# Fitting a nanobody to a DUF3024 domain-containing protein

This site on a DUF3024 domain-containing protein from Alphaproteobacteria poses a mixed chemical problem. Aromatic and aliphatic side chains share the surface with an arginine, a histidine and a glutamate, so a binder must cover greasy patches while giving polar groups partners in place of water. All structures here are computed, and calculation rather than measurement decides whether a replacement strengthens, weakens or maintains binding.

Target sequence: MDGPLPQEKALITAACQQFIDDVLKPRFLRVVRPTEFNYPVDIQGKWHGARYRFIQRYRSGSSDSLGAEFDAAFVRLDWTGPDRFDIQWRRHTGSWIRLYRGKTLAQALKQIETDEILQPL

Starting nanobody: EVQLVESGGGLVQAGGSLRLSCAASGFTLSRYLIGWYRQAPGKQRVVVASIDGPGYTDYPDSVKGRFTISRDNAKNTVYLQMNSLKPEDTAVYYCAKGANYAPRALEHWGQGTQVTVSS

Co-folded model of the target and the binder:
């Protein structure tokens, strides 16, 4: 229950990074257009325990905080066993909501690709 | 081009009501977090209502029960019904769009509409 073994963790990490590079970034970061508001500049994946978070990085165009960056996680894969994940969506309140259970990695990534609530803006 | 245009502000006596509108263009409302924020003179802009893509709403305690956010997807418009208004509600009210997953990921603001509540 502590998380995937190192070999599986490496495979998950590589697959998620490929998904970020091939699917998420081309679709959601095609053109970075600075504004006087917060705007997206990058998408990353990060582990926190047995959970893999997809994170969008924002940069401020506001004069009060110009150039400051922050990260916003938008979807999380919770490892529940070998090639099994629950998918959690993040509400703006900071709460996580489990929307799907018991997905394989391939199914989870497909769900993110097709379900708009699981996607960054 | 994305635009958010607030309207419906004005002068009202304490205890009264106002309904603010936020007309959106250039994007589909139901895909985003839409929030109403207010800024009193000398103060920071703070959230007073939000509605997310699925339709869940949230309010701070200071306005809960008095303010109601709603959305008309056919008109691409978000409303803020403000009842039992108090002088401390006096502020410029803004609508903003952003990401369902983070309040700091707000991507656009409207120009604001002034609400003044006289005692």
């Amino acid at each position: 229950m502590d998380g995937p073994l190192p070999q599986e963790k490496a495979l998950i990490t590589a697959a998620c990074q490929q998904f970020i590079d091939d699917v998420l970034k081309p679709r959601f970061l095609r053109v970075v257009r600075p504004t006087e508001f917060n705007y997206p500049v990058d998408i990353q994946g990060k582990w926190h325990g047995a959970r893999y978070r997809f994170i969008q990085r924002y940069r401020s165009g506001s004069s009060d905080s110009l150039g400051a960056e922050f990260d916003a996680a938008f979807v999380r894969l919770d490892w529940t066993g070998p090639d099994r994940f629950d998918i959690q969506w993040r509400r703006h309140t900071g709460s996580w909501i489990r929307l799907y259970r018991g997905k394989t990695l391939a199914q989870a990534l497909k769900q993110i690709e097709t379900d708009e609530i699981l996607q960054p803006l | 081009e994305v635009q958010l245009v607030e309207s419906g502000g004005g002068l009202v006596q304490a205890g009264g009501s106002l309904r603010l509108s936020c007309a959106a263009s250039g994007f589909t409302l139901s895909r985003y977090l839409i929030g109403w924020y207010r800024q009193a003179p000398g103060k920071q802009r703070v959230v007073v209502a939000s509605i997310d893509g699925p339709g869940y709403t949230d309010y701070p305690d200071s306005v809960k029960g008095r303010f109601t956010i709603s959305r008309d997807n056919a008109k691409n418009t978000v409303y803020l019904q403000m009842n039992s208004l108090k002088p401390e509600d006096t502020a410029v009210y803004y609508c903003a769009k952003g990401a369902n997953y983070a309040p700091r990921a707000l991507e656009h603001w409207g120009q604001g509409t002034q609400v003044t509540v006289s005692s």

Numbering is sequential along each chain, with no antibody scheme, and residues belong to the binder unless labelled as the target's. Initially, CDR1 meets target E116, L121 and H92, CDR2 covers target W89, R91, H92 and I117, and CDR3 reaches target F37, Y58 and F70. Each round modifies the running best, beginning with this design.

## 1. G53A, N100P and P103L

G53 in CDR2 has no steady partner. In CDR3, N100 forms a backbone-to-backbone hydrogen bond with target H92, and P103 rests against the same histidine. Predicted binding is greatly reduced, and the starting design stays. The variant cannot be placed reliably on the target. Altered loop geometry around target H92 is a possible cause, but the three replacements cannot be separated.

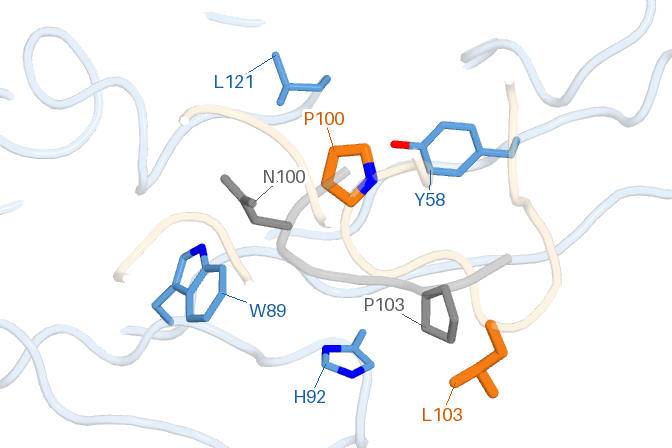
N100P and P103L, with old side chains gray and new ones orange, near target Y58, W89, H92 and L121 in blue. Each close-up shows one of several predicted models, with close polar atoms joined by dashes; the text goes by what most predictions agree on, which may be fewer bonds.

## 2. Y32W and Y101D

Y32 in CDR1 touches target L121. Y101 in CDR3 hydrogen-bonds to target Q56, Y58 and the L121 backbone, and lies against target Y58, A72, F74, R90 and P120. The pair comes out behind in the prediction and is dropped. No dependable pose emerges. A carboxylate may be costly among these largely nonpolar neighbours, though the bulkier tryptophan could also contribute.

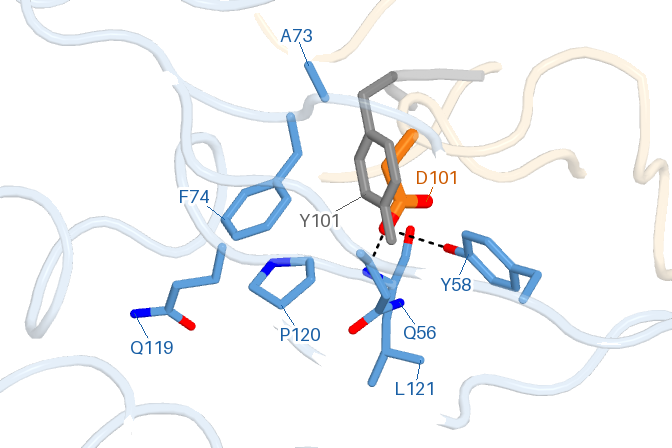
Y101D among target Q56, Y58, F74, P120 and L121.

## 3. Y101I and A102L

Y101 holds that same broad network, while its neighbour A102 only grazes target A72 and H92. The variant is expected to be a weaker binder than the starting design, which remains the running best. Its placement is uncertain. Isoleucine cannot supply tyrosine's side-chain hydrogen bonds, and two branched side chains may fit this stretch poorly.

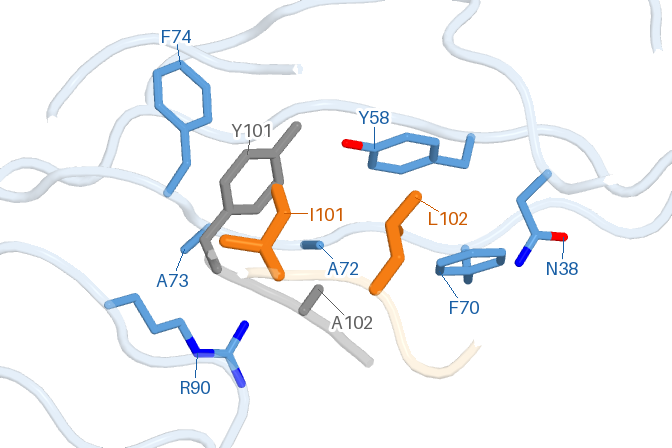
Y101I and A102L beside target Y58, F70, A72 and F74.

## 4. Y56F, N100P and Y101G

Y56 in CDR2 leans on target R91, N100 bonds to the target H92 backbone, and Y101 has its many contacts around target Y58. The combination is predicted to be advantageous and becomes the running best.

The pose shifts. F56 keeps target R91 and adds target I97, a suitable neighbour for a less polar ring. P100 makes a backbone hydrogen bond to target N38 and lies against target Y58 and L121, while G101 makes only faint contact. Elsewhere, R31, D52 and A102 gain contact with target L121, W89 and F70, respectively. The salt bridge from R31 to target E116 disappears, as do hydrogen bonds from S50 to target H92 and from the R104 backbone to target N38. Rigid proline beside flexible glycine may let CDR3 settle differently, although no replacement can be credited alone.

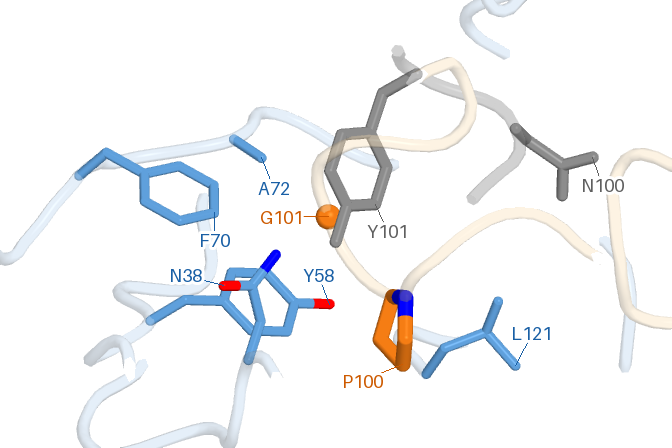
Y101G and N100P near target N38, Y58, F70, A72 and L121, with the old binder laid onto the new pose.

## 5. E107R

E107 in CDR3 lies against target F37, a loop residue. Reversing its charge is predicted to be severely damaging, so the round 4 design stands. The model finds no convincing arrangement. Since E107 has no salt bridge to the target to lose, its contacts do not explain the size of the effect.

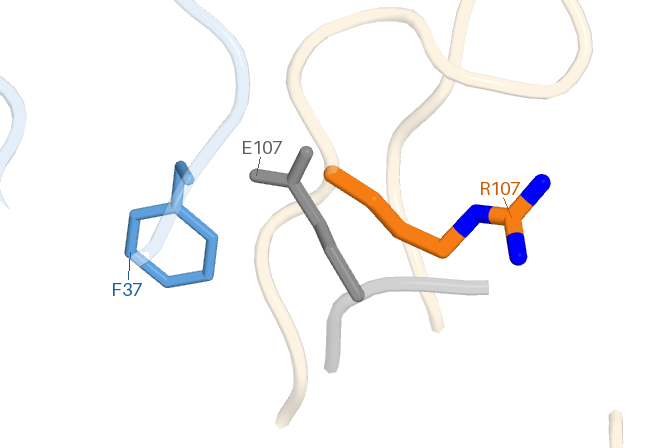
E107R next to target F37.

## 6. G101S

G101 just brushes target Y58, F70 and A72. With serine, predicted binding is sharply reduced, and glycine stays. The complex is no longer modelled with confidence. The rearranged loop probably needs either backbone angles that favor glycine or the clearance that comes from having no side chain.

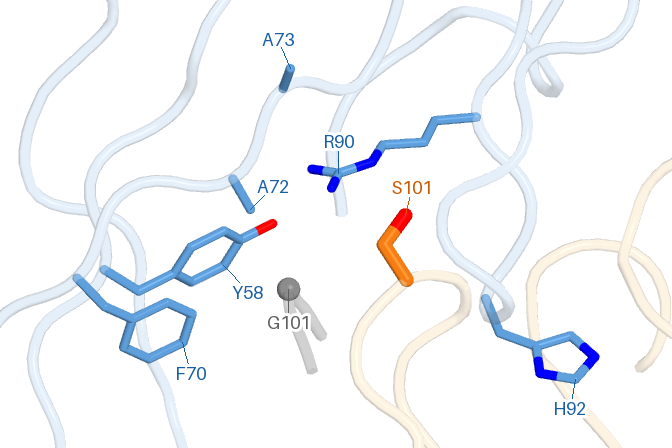
G101S near target Y58, F70, A72 and H92, with the variant laid onto the earlier design's pose.

## 7. D58S

D58 in CDR2 forms a salt bridge with target R91 and a hydrogen bond with target H92. The serine variant comes out far behind in the prediction and is discarded. It has no reliable pose. Serine is shorter and uncharged, so this single replacement suggests that the carboxylate is an important anchor.

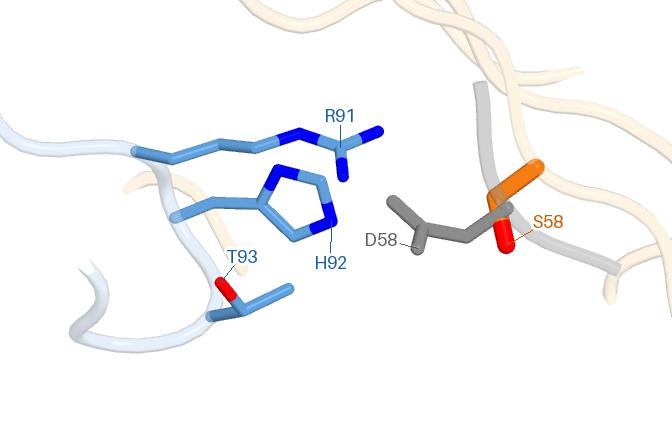
D58S beside target R91, H92 and T93.

## 8. E107K

Lysine replaces the glutamate that rests on target F37. The change is predicted to be strongly deleterious, leaving the round 4 design in place. No trustworthy complex results. Two different cations now behave alike, which suggests that charge at 107 matters, perhaps through the conformation of CDR3.

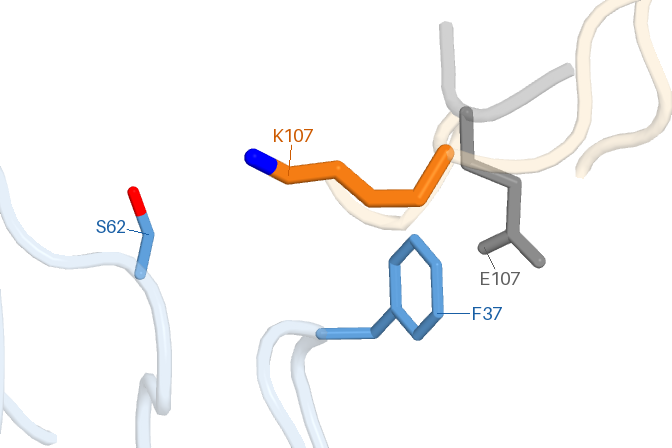
E107K with target F37 and S62.

## 9. P54M and G101D

P54 in CDR2 sits against target W89 and I117, and G101 skims target Y58, F70 and A72. This variant is expected to be a much weaker binder and is not kept. Its binding mode is unresolved. Given round 6, aspartate at 101 could account for the loss, leaving the effect of methionine unknown.

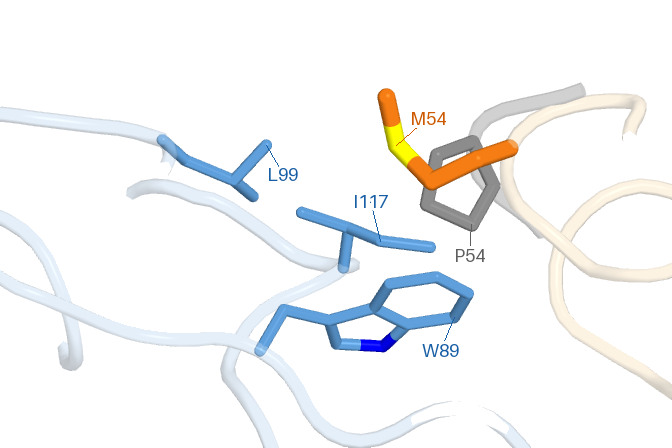
P54M near target W89, L99 and I117.

## 10. D52E

D52 in CDR2 touches target W89 and pairs with the charge of target R91. Predicted binding is improved, and E52 joins the running best.

Glutamate retains the salt bridge, lies along target W89, R91 and H92, and adds a hydrogen bond to the target H92 backbone. F56 also gains contact with target W89. The extra methylene probably lets the same charge reach a further polar partner while covering more surface.

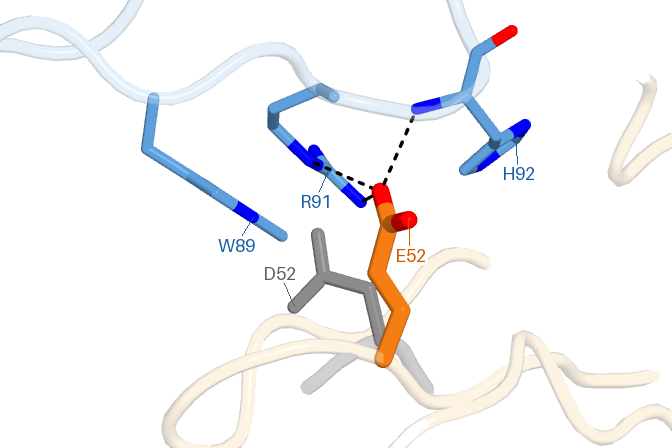
D52E against target W89, R91 and H92.

## 11. R31Q, Y32F and G53I

In CDR1, R31 hydrogen-bonds to the target P120 backbone, and both R31 and Y32 touch target L121. G53 scarcely reaches target W89 and I117. Together the replacements are predicted to be highly damaging, and the round 10 design stays. No pose is well supported. Isoleucine may crowd the CDR2 turn, but the CDR1 changes could matter too.

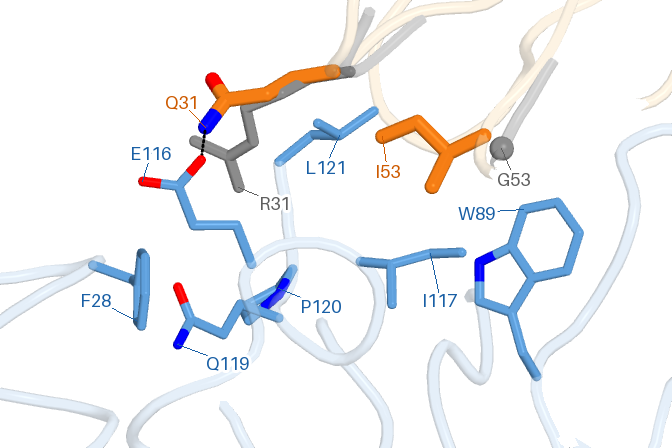
R31Q and G53I near target W89, E116, I117, P120 and L121.

## 12. L33D, R104W and H108Y

L33 in CDR1 and R104 in CDR3 both contact target H92, while H108 meets target F37. The prediction puts this variant far behind, and it is dropped. Its contacts cannot be assigned reliably. A new charge and a large indole might disturb the fit around target H92, though tyrosine at 108 cannot be cleared.

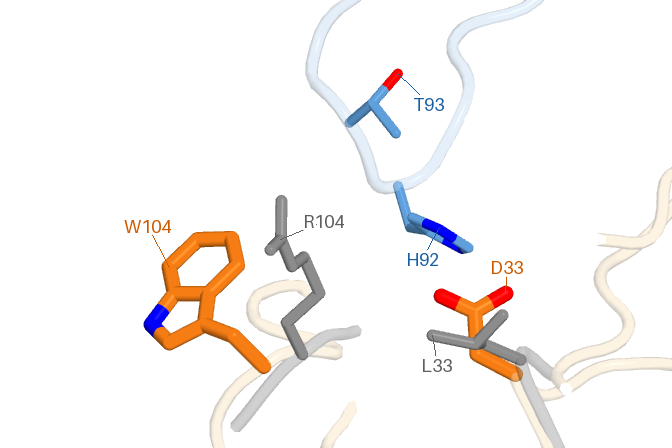
L33D and R104W around target H92 and T93.

## 13. P100I and A102F

P100 bonds through its backbone to target N38 and touches target Y58 and L121, while A102 meets target F70. Predicted binding is greatly reduced, so neither replacement is kept. Both new residues retain the same partners, and the contacts therefore offer no explanation. Lost proline rigidity or excess bulk at 102 is plausible.

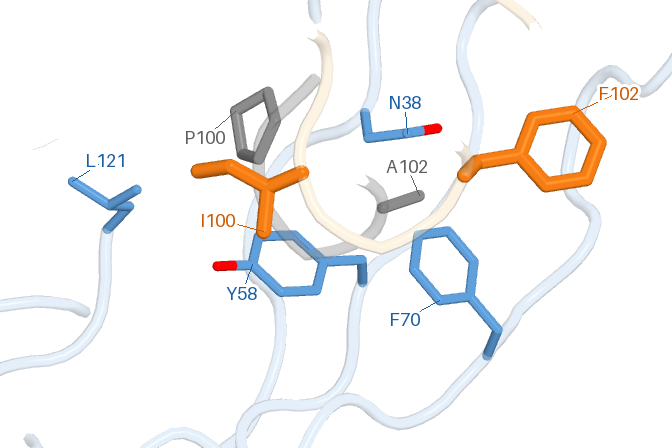
P100I and A102F with target N38, Y58, F70 and L121.

## 14. L33Y and G53L

L33 rests on target H92, and G53 lies at the edge of target W89 and I117. The pair is predicted to be strongly deleterious, and the round 10 design remains. Y33 still meets target H92, L53 reaches target I117, and R31 regains its salt bridge with target E116. However, E52 loses its packing against target R91, hinting that the added bulk disturbs the CDR2 anchor.

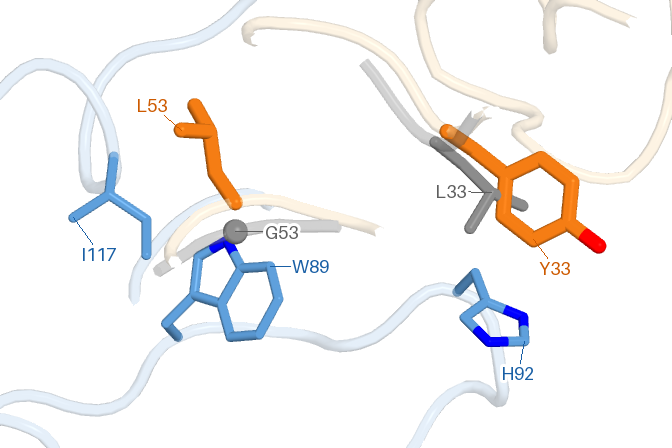
G53L and L33Y beside target W89, H92 and I117.

## 15. R31L and G53A

R31 bonds to the target P120 backbone and touches target L121, while G53 has only glancing contact with target W89 and I117. The variant comes out ahead in the prediction and becomes the running best.

L31 now lies against target E116 and A53 against target I117, both helical residues. A methyl group may fill a gap too small for leucine or isoleucine, although L31 could share or supply the gain. G53A was also present in round 1, so that loss may reflect its companions or the earlier pose.

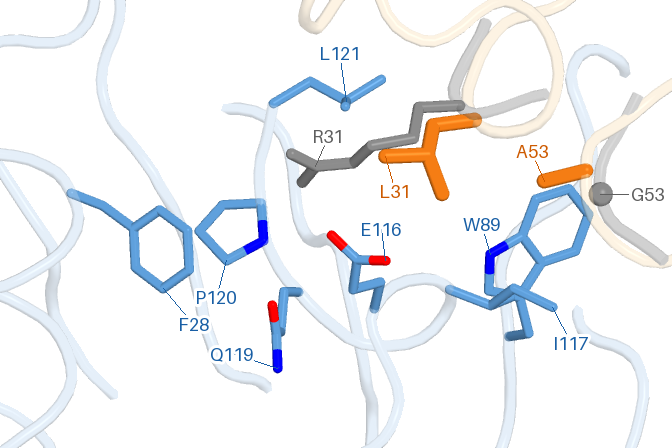
R31L and G53A near target W89, E116, I117, P120 and L121.

## 16. P54L and P103L

P54 contacts target W89 and I117, and P103 contacts target H92. A much weaker binder is expected, so both prolines stay. The leucines keep those partners, but the pose moves. A99, A105 and the L106 backbone gain contacts with target Y58, F70 and N38, respectively, while P100, A102 and R104 lose theirs with target Y58, F70 and H92. One or both prolines probably help hold the loops in register.

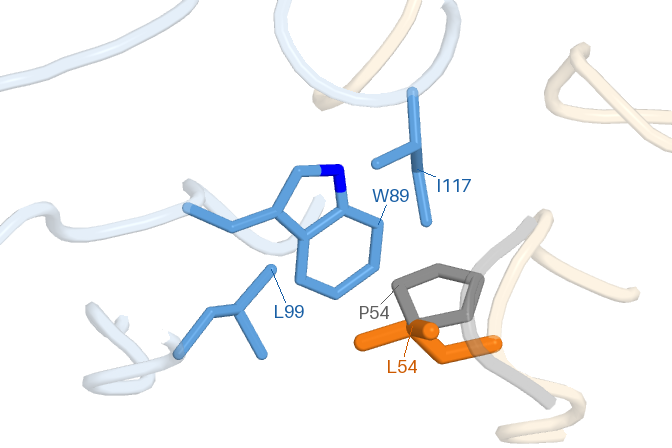
P54L next to target W89, L99 and I117.

## 17. L31R, A99G and A105D

L31 touches target E116. In CDR3, A99 grazes target N38 and A105 has no steady partner. The set is predicted to be neutral, and the round 15 design is retained. R31 bonds to the target E116 backbone and contacts target E116 and L121, while A53 loses target I117. These changes may offset each other. G99 has no stable contact and D105 only brushes target N38, consistent with peripheral roles.

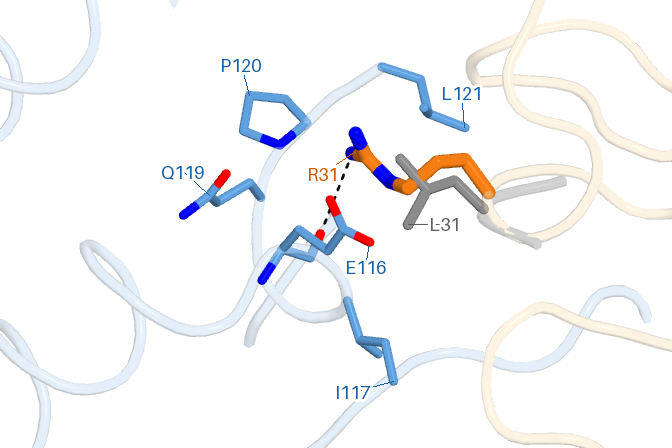
L31R among target E116, I117, P120 and L121.

## 18. Y32T, F56Y and D58L

Y32 touches target L121, F56 covers target W89, R91 and I97, and D58 makes polar bonds to target R91 and H92. Predicted binding is drastically reduced, and the variant is set aside. It cannot be positioned with confidence. Losing the D58 carboxylate is a likely cause in light of round 7, though the other replacements may add to it.

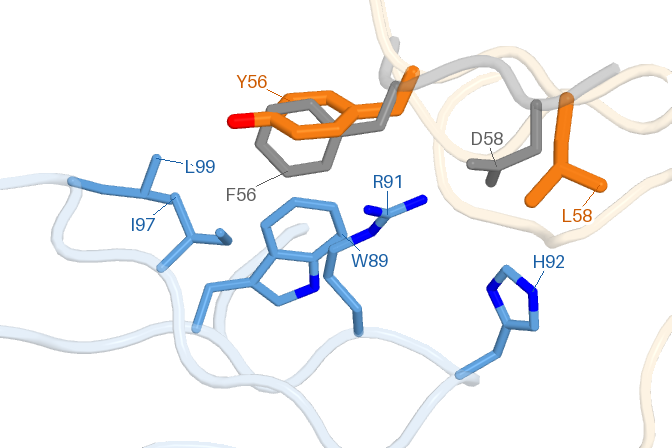
F56Y and D58L with target W89, R91, H92 and I97.

## 19. L31R and A105D

L31 rests against target E116, and A105 makes no lasting contact. Predicted binding is essentially unchanged, so the running best stays. R31 meets target L121, D105 finds no steady partner, and A53 again loses target I117. The similar result in round 17 suggests that alanine and glycine serve about equally at 99.

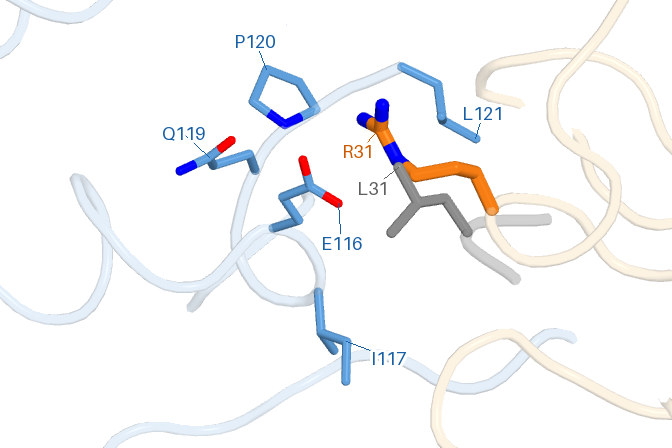
L31R beside target E116, I117, Q119 and L121.

## What the predictions favor at this site

The best design overall is that of round 15, carrying R31L, D52E, G53A, Y56F, N100P and Y101G. It is expected to be a much stronger binder than the starting nanobody, and its interface is modelled with confidence.

Final sequence: EVQLVESGGGLVQAGGSLRLSCAASGFTLSLYLIGWYRQAPGKQRVVVASIEAPGFTDYPDSVKGRFTISRDNAKNTVYLQMNSLKPEDTAVYYCAKGAPGAPRALEHWGQGTQVTVSS

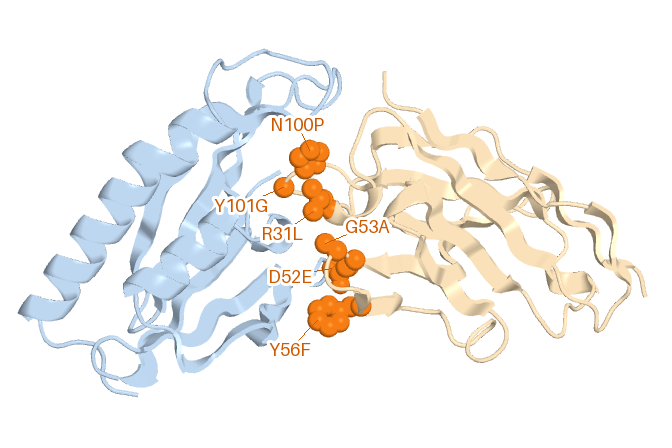
The whole final complex, with the target pale blue, the binder pale orange and side chains that differ from the start as orange spheres.

The predictions favor an acidic anchor in CDR2, with glutamate at 52 and aspartate at 58 engaging target R91 and H92. Single replacements support both choices. Around them, the nonpolar A53, P54 and F56 cover target W89, I97 and I117, while L33, P103 and R104 surround target H92. Evidence for these surrounding positions comes only from combined replacements.

In CDR3, the favored arrangement has proline at 100 against target Y58 and L121, glycine at 101, a small residue at 102 against target F70, and E107 with H108 at target F37. In CDR1, Y32 maintains contact with target L121. Position 31 appears to accept leucine or arginine, and 99 and 105 also allow some variation.

The predictions argue most directly against removing the acid at 58, placing a cation at 107, or adding even a small side chain at 101 once proline precedes it. Less directly, they disfavor bulky residues at 53 and 102 and the loss of the prolines at 54, 100 and 103.